# Nanobody designs against a Verrucomicrobiota HMA domain-containing protein

The target is an HMA domain-containing protein from a Verrucomicrobiota bacterium.

Target sequence: MDDEAKNLSGAEEYVSLSIEITKPIDPKTEKNIREAVEKADGILDDSLHLTEKTITICYDPVRLGKDEVVNLLKQAGAEFDSVQADRAPLL

Starting nanobody, numbered sequentially along the chain: QVQLVESGGGLVQAGGSLRLSCAASGSTLTIFVAGWYRQAPGKQREVVATSFSPRVLKYADSVKGRFTISRDNDKNTVDLQMNNLKPEDTADYYCRAEIIVGDSPLDPYWGQGTQVTVSS

Here is the predicted structure of the unmutated complex.
Amino acid sequence: MDDEAKNLSGAEEYVSLSIEITKPIDPKTEKNIREAVEKADGILDDSLHLTEKTITICYDPVRLGKDEVVNLLKQAGAEFDSVQADRAPLL
Amino acid sequence: QVQLVESGGGLVQAGGSLRLSCAASGSTLTIFVAGWYRQAPGKQREVVATSFSPRVLKYADSVKGRFTISRDNDKNTVDLQMNNLKPEDTADYYCRAEIIVGDSPLDPYWGQGTQVTVSS
């Protein structure tokens, strides 16, 4: 089975990261987040889900660490205090 | 309250096909990562297919080329098309989905399962 997403390791599991934001994301910040996510190696294609209060993405833990993903989102303008991560079970 | 309900299981002859469907019920929800798992008697549950995003799909080696996972976000369903079924595909099949309700962080959910029996 082939992944269509670029630059993935083919790891047996990927990480779903969910973040509760502390300030609403304006359109410019949303655009910056989408661009940063699209450029980042190891973020799964089309996995970004934005709501008024949350950011959710899926990433390859072999390519990116949790702290790198958090920093990417903060540098793009997201403001948040806490991060939740979950893994799809492989067994 | 969110529930996942599987359907489409049953008895089928080897070489046949079945389509399993997993429906997420609840208001204002989005399916994020979703997949199908199976457990045969006396064995550990194993992943069959996972949709990590609309475009990133993974399959167990034993089902590659025979099974296809797909989703319909308008209907909140995740389906597993199973072709060229073999007796070793006999198992209870379970849907698992990470679901975002409204503006909340995601939570994982499991269905109760649907039985597939493949006879020769």

All structures and changes in binding are computational predictions, with no laboratory measurement behind them.

## Design 1: Leu106→Ala

Leu106→Ala in CDR3 is predicted to be beneficial. Leucine rests against target Ser18 and makes backbone hydrogen bonds to Ser18 and Gln84. Alanine keeps the Ser18 bond and trades the other for one to target Arg87. The backbone seems to do the useful work here, and a small side chain may let it settle against the target strand. This design becomes the template, the best so far and the base for further edits.

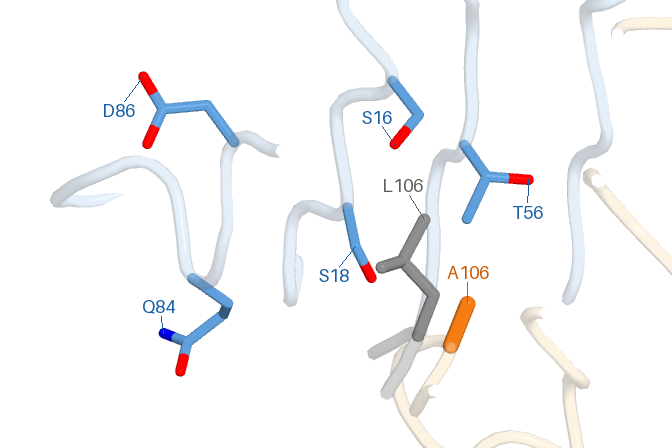
Leu106→Ala near target Ser18 and Gln84, with the old side chain gray, the new one orange and target residues blue. Only one of the repeated predictions is pictured each time, with dashes for its possible hydrogen bonds; some don't hold up in repeat predictions, and the text doesn't count them.

## Design 2: Phe52→Ile

With Phe52→Ile in CDR2, the nanobody is less likely to bind, by the model. Phenylalanine spans target Tyr14, Leu44, Cys58, Pro89 and Leu90. Isoleucine reaches only the first three, and the binder moves. Lost hydrophobic coverage may be the cost in this setting. The template stays.

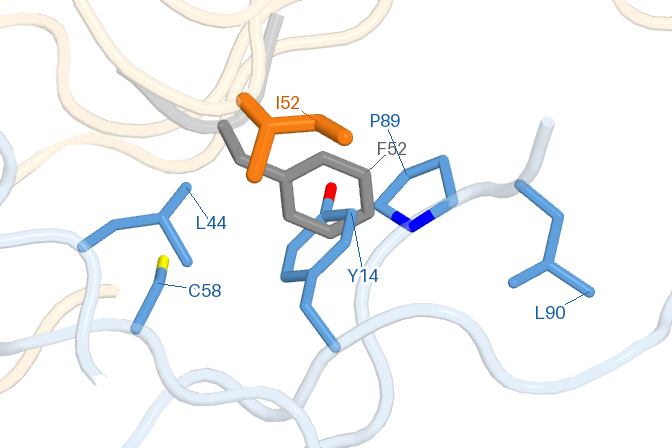
Phe52→Ile with target Tyr14, Leu44, Cys58, Pro89 and Leu90.

## Design 3: Phe52→Ile and Asp107→Glu

Pairing Phe52→Ile with Asp107→Glu in CDR3 is expected to give a weaker binder. The pose changes, and Ile52 touches only target Tyr14 and Leu44. Glu107 keeps the negative charge but loses the salt bridge to target Arg87. Since Ile52 alone is already unfavorable, the glutamate's effect is unclear. Neither edit is kept.

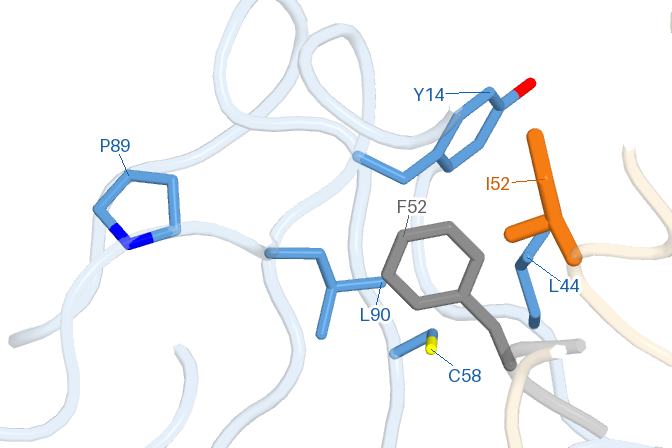
Phe52→Ile beside target Tyr14, Leu44 and Cys58.

## Design 4: Val56→Thr and Ser104→Gly

Val56→Thr in CDR2 and Ser104→Gly in CDR3 are together predicted to be beneficial. Valine contacts target Leu8, Leu44 and Asp45, while the similarly sized but more polar threonine contacts Tyr14 and Leu44. Gly104 retains serine's backbone hydrogen bond to target Thr54 and may give the loop more freedom. Neither edit can be credited alone, and both enter the template.

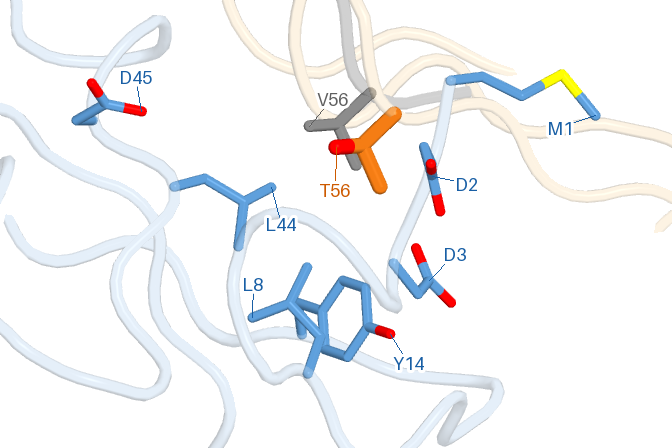
Val56→Thr among target Leu8, Tyr14, Leu44 and Asp45.

## Design 5: Asp103→Gly

Asp103→Gly in CDR3 is predicted to be strongly deleterious. Aspartate lies against target Thr51 and Lys53, close to the like-charged Glu52. Glycine removes that possible repulsion and hydrogen-bonds through its backbone to target Thr51 and Thr54, but gives up the side-chain contacts. A carboxylate may suit this polar loop despite the nearby glutamate. Asp103 stays.

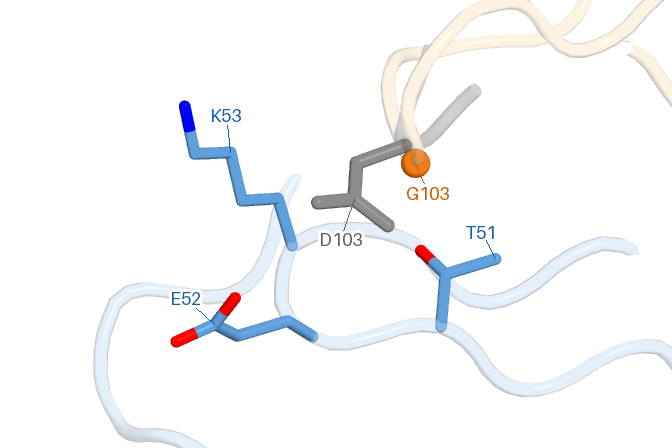
Asp103→Gly beside target Thr51, Glu52 and Lys53.

## Design 6: Phe52→Ile

On the updated template, Phe52→Ile is expected to weaken binding. Phenylalanine contacts target Glu13, Tyr14 and Cys58, and isoleucine exchanges Glu13 for Leu44. Binder Lys58 also loses its hydrogen bond to the backbone of target Gly10 and its contact with Tyr14, so the cost may lie partly in the neighboring residues. The edit is dropped.

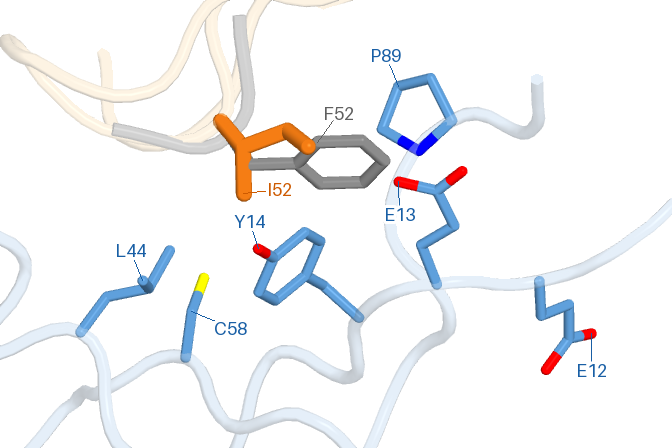
Phe52→Ile with target Glu13, Tyr14, Leu44 and Cys58.

## Design 7: Phe52→Leu, Leu57→Trp and Tyr59→Phe

The CDR2 combination of Phe52→Leu, Leu57→Trp and Tyr59→Phe is less likely to bind, by the model. The binder repositions, and residue 52 leaves target Glu13, Tyr14 and Cys58 for Leu44 and Leu90. Leu57 and Tyr59 only graze target Met1, and their replacements add little: Trp57 finds no lasting partner and Phe59 brushes target Leu91. The loss cannot be assigned to one edit, and none is kept.

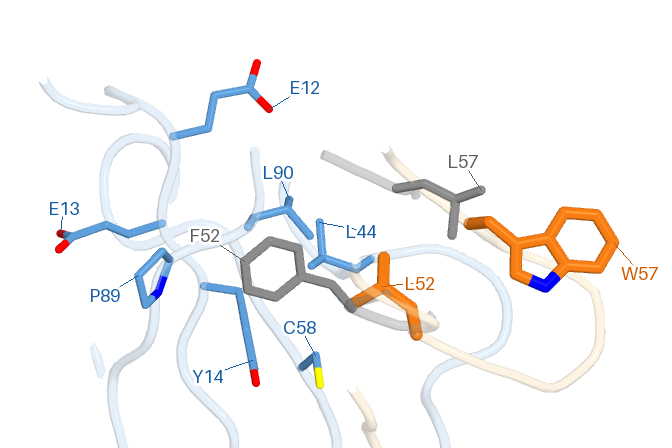
Phe52→Leu and Leu57→Trp, shown with target Tyr14, Leu44, Cys58 and Leu90.

## Design 8: Glu98→Gln

A much weaker binder is expected from Glu98→Gln in CDR3. Glutamine preserves the hydrogen bond to target Ser16 and adds contact with Leu90, so the local contacts do not explain the drop. The missing charge may matter, or the change may act at a distance, since binder Ser53 loses its hydrogen bond to target Asp46. The template keeps Glu98.

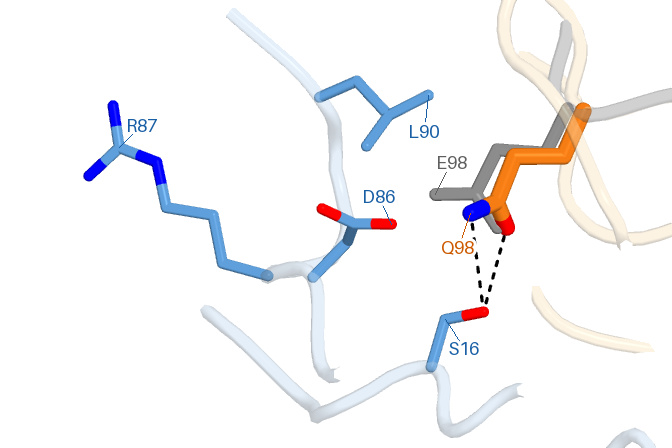
Glu98→Gln near target Ser16, Asp86 and Leu90.

## Design 9: Gly104→Ala

Gly104→Ala is predicted to be deleterious. Glycine's backbone hydrogen bond to target Thr54 dwindles to a faint contact, and binder Asp103 loses its own bond to Thr54. Serine made this bond earlier, so size alone is an unlikely cause, and alanine may favor a different loop shape. Gly104 is retained.

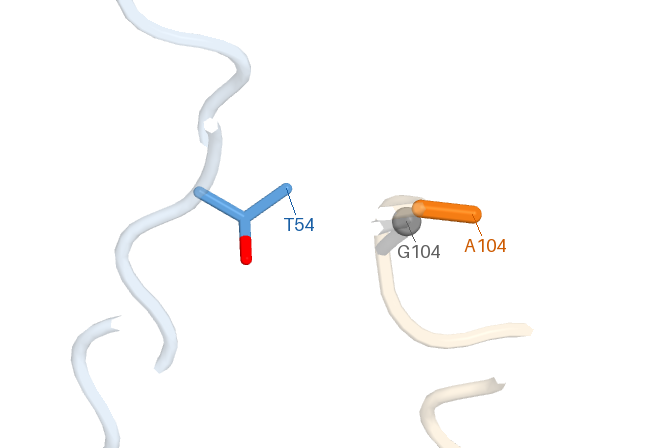
Gly104→Ala next to target Thr54.

## Design 10: Ser53→Asp and Asp103→Leu

By the model, Ser53→Asp in CDR2 with Asp103→Leu in CDR3 is far less likely to bind. Serine hydrogen-bonds to target Asp46, whereas aspartate sets a like charge beside it, and binder Arg55 loses its salt bridge to target Asp45. Leu103 still touches target Thr51 and Lys53 but lacks the carboxylate and the backbone bond to Thr54. Either edit could be responsible, and both are discarded.

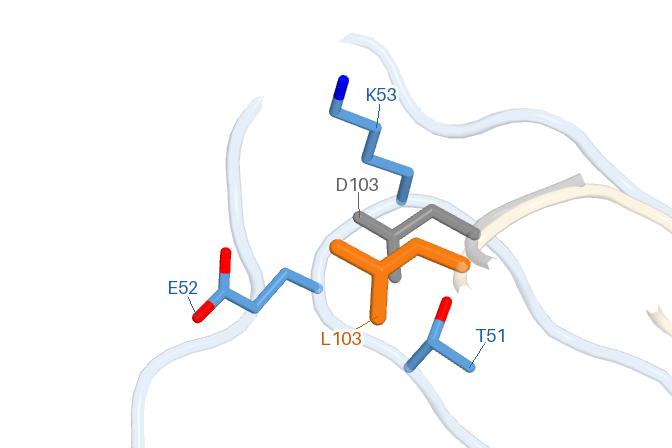
Asp103→Leu against target Thr51, Glu52 and Lys53.

## Design 11: Phe32→Asn and Arg55→Ile

Phe32→Asn in CDR1 with Arg55→Ile in CDR2 is predicted to be highly deleterious. Phenylalanine covers target Ser16, Ser47, Thr56, Ile57 and Cys58. Asparagine replaces this broad contact with hydrogen bonds to target His49 and Thr56. Ile55 touches target Asp46 but cannot form arginine's salt bridges to Asp45 and Asp46. The binder shifts, the two effects cannot be separated, and the template is unchanged.

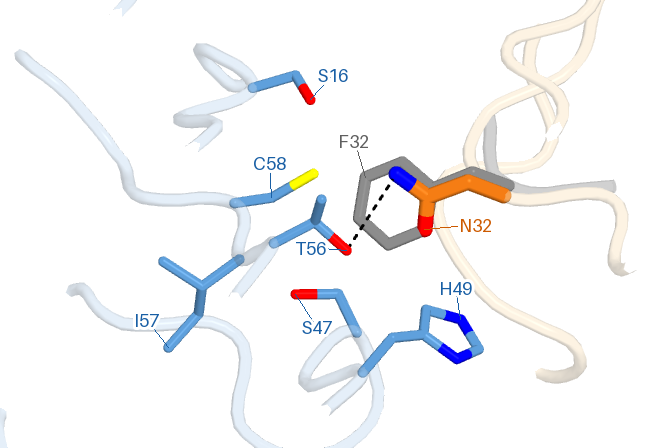
Phe32→Asn with target Ser16, Ser47, His49, Thr56, Ile57 and Cys58.

## Design 12: Glu98→Met

Glu98→Met is expected to weaken binding greatly. Methionine loses the hydrogen bond to target Ser16 and only skims Ser16, Asp86 and Ala88. Glutamine kept that bond and also fared poorly, which suggests that the carboxylate itself matters. Glu98 remains.

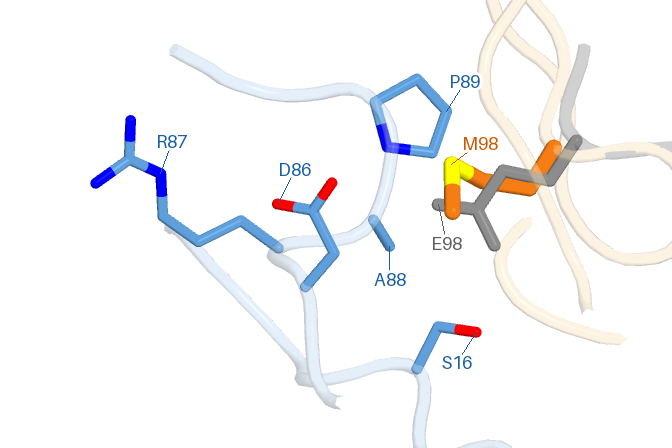
Glu98→Met near target Ser16, Asp86 and Ala88.

## Design 13: Arg96→Ile

The model makes binding less likely with Arg96→Ile in CDR3. Arginine lies along target Pro89, while isoleucine meets Leu90 and Leu91. That hydrophobic pairing looks reasonable, but binder Ser53 loses its hydrogen bond to target Asp46 while gaining one to the Asp45 backbone. The contacts offer no clear explanation. Arg96 stays.

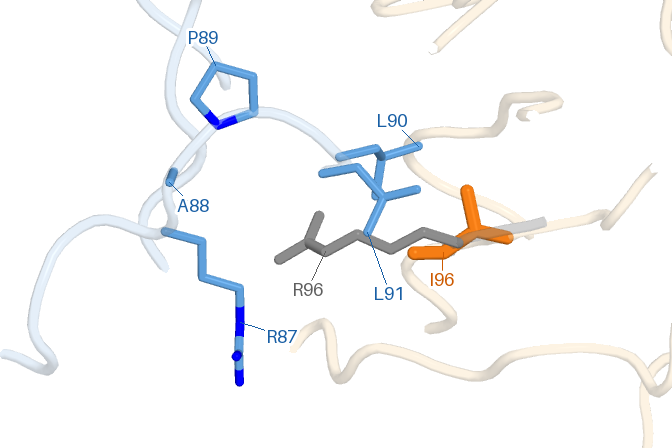
Arg96→Ile beside target Pro89, Leu90 and Leu91.

## Design 14: Phe52→Ile, Arg55→Lys and Lys58→Tyr

With Phe52→Ile, Arg55→Lys and Lys58→Tyr, all in CDR2, the design is expected to be a stronger binder. In a rearranged pose, Ile52 gives up target Glu13, keeps Tyr14 and Cys58, and adds Leu44, Ser47 and Leu90. Residue 58 leaves target Gly10, Ala11 and Tyr14 to lay its new ring against Leu90 and Leu91. Lys55 forfeits arginine's salt bridges and hardly reaches target Asp46.

Hydrophobic contact appears to outweigh the lost charge pairs. Ile52 was unfavorable alone, so its value seems to depend on the accompanying edits. All three pass into the template together.

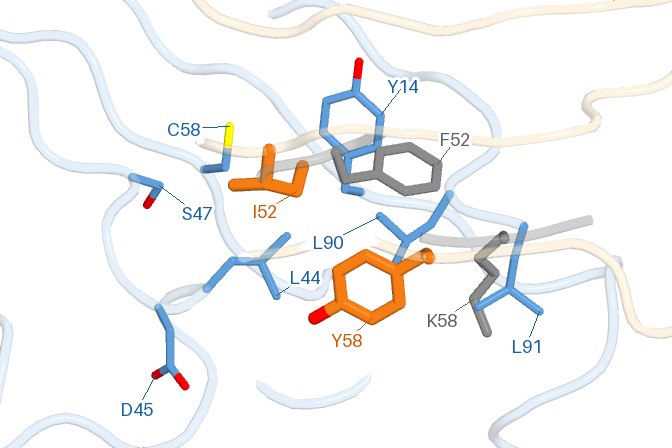
Phe52→Ile and Lys58→Tyr with target Tyr14, Leu44, Cys58, Leu90 and Leu91.

## Design 15: Phe32→Gln

Phe32→Gln in CDR1 is predicted to be deleterious. The ring covers target Ser47, His49, Thr56, Ile57 and Cys58. Glutamine hydrogen-bonds to target Thr56 and the Ser47 backbone, but no longer reaches Ile57 or Cys58. As with asparagine, polar bonds seem a poor exchange for a broad aromatic face. Phe32 is kept.

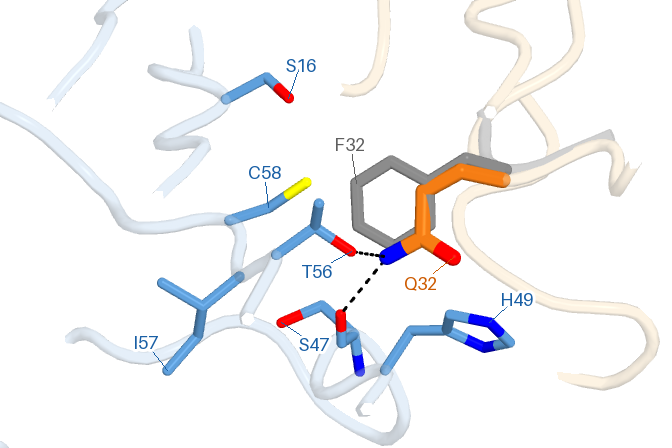
Phe32→Gln among target Ser47, His49, Thr56, Ile57 and Cys58.

## Design 16: Ala106→Leu

Ala106→Leu, which restores the starting residue, is expected to give a weaker binder. Leucine contacts target Ser18 and Thr56, and the backbone hydrogen bond moves from Ser18 to Gln84. Binder Phe32 also loses touch with target Ser47, Ile57 and Cys58. The extra bulk may disturb how the loops sit, in agreement with design 1. Ala106 stays.

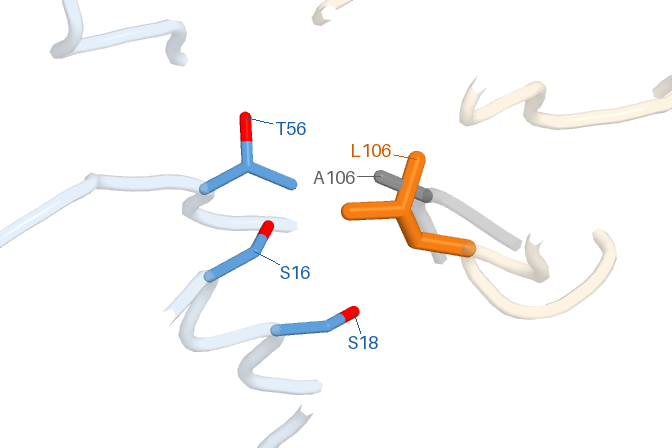
Ala106→Leu near target Ser16, Ser18 and Thr56.

## Design 17: Ile52→Tyr

Ile52→Tyr makes binding much less likely, by the model. Isoleucine nestles among target Tyr14, Leu44, Ser47, Cys58 and Leu90, while tyrosine retains only Tyr14. The binder is displaced, and its Thr50 loses a hydrogen bond to the backbone of target Leu90. In this arrangement, the site probably cannot hold a larger, hydroxyl-bearing ring. The template stands.

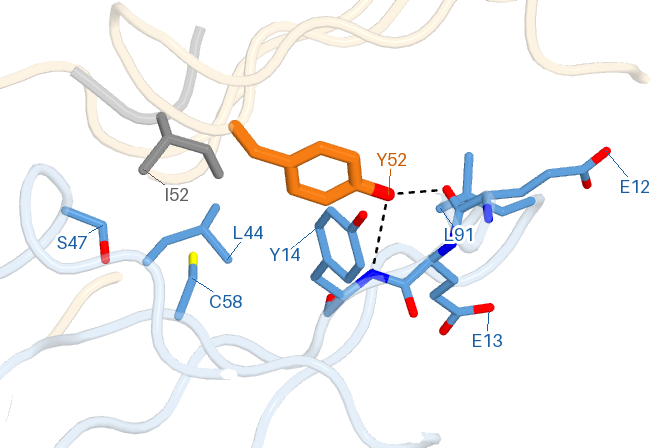
Ile52→Tyr with target Tyr14, Leu44, Ser47, Cys58 and Leu90.

## The overall best design

Design 14 is the best overall, carrying Phe52→Ile, Arg55→Lys, Val56→Thr, Lys58→Tyr, Ser104→Gly and Leu106→Ala. It is predicted to be a much stronger binder than the starting nanobody, with a confidently modelled interface.

Final sequence: QVQLVESGGGLVQAGGSLRLSCAASGSTLTIFVAGWYRQAPGKQREVVATSISPKTLYYADSVKGRFTISRDNDKNTVDLQMNNLKPEDTADYYCRAEIIVGDGPADPYWGQGTQVTVSS

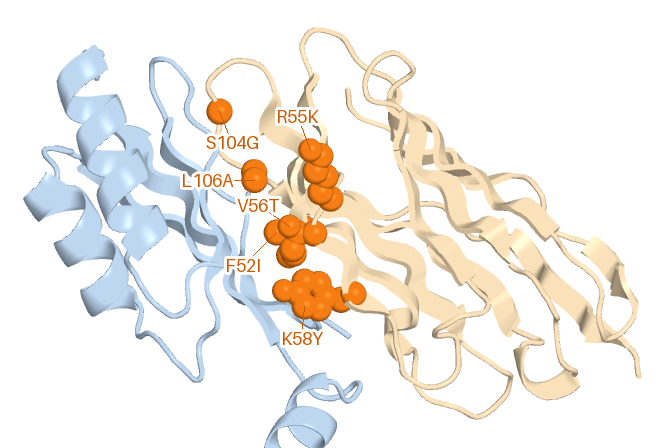
The final complex, with the target pale blue, the binder pale orange and side chains that differ from the start as orange spheres.

## What this target wants from a binder

The predictions favor hydrophobic coverage of the surface around target Tyr14, Leu44 and Cys58. Binder position 32 does best with phenylalanine. Position 52 prefers phenylalanine to isoleucine in the earlier settings, while isoleucine is favored in combination with Lys55 and Tyr58. Binder Tyr58, Tyr37, Val47 and Thr50 together hold the target's tail, Pro89 to Leu91.

The favored polar contacts come largely from CDR3. Binder Glu98 hydrogen-bonds to target Tyr14 and Ser16, Arg96 to Tyr14, Asp103 to Thr51 and Asp107 to Gln84. Small residues at binder positions 104 and 106, glycine and alanine respectively, make backbone bonds to target Thr54 and Ser18. In CDR2, binder Thr56 offers hydrogen bonds to the acidic loop at target Asp45 and Asp46.

The predictions argue against removing the carboxylates at binder positions 98 and 103, and against an amide at 32, tyrosine at 52, isoleucine at 96, alanine at 104 or leucine at 106. A negative charge facing target Asp46 also looks unfavorable, though it was tried only alongside another edit.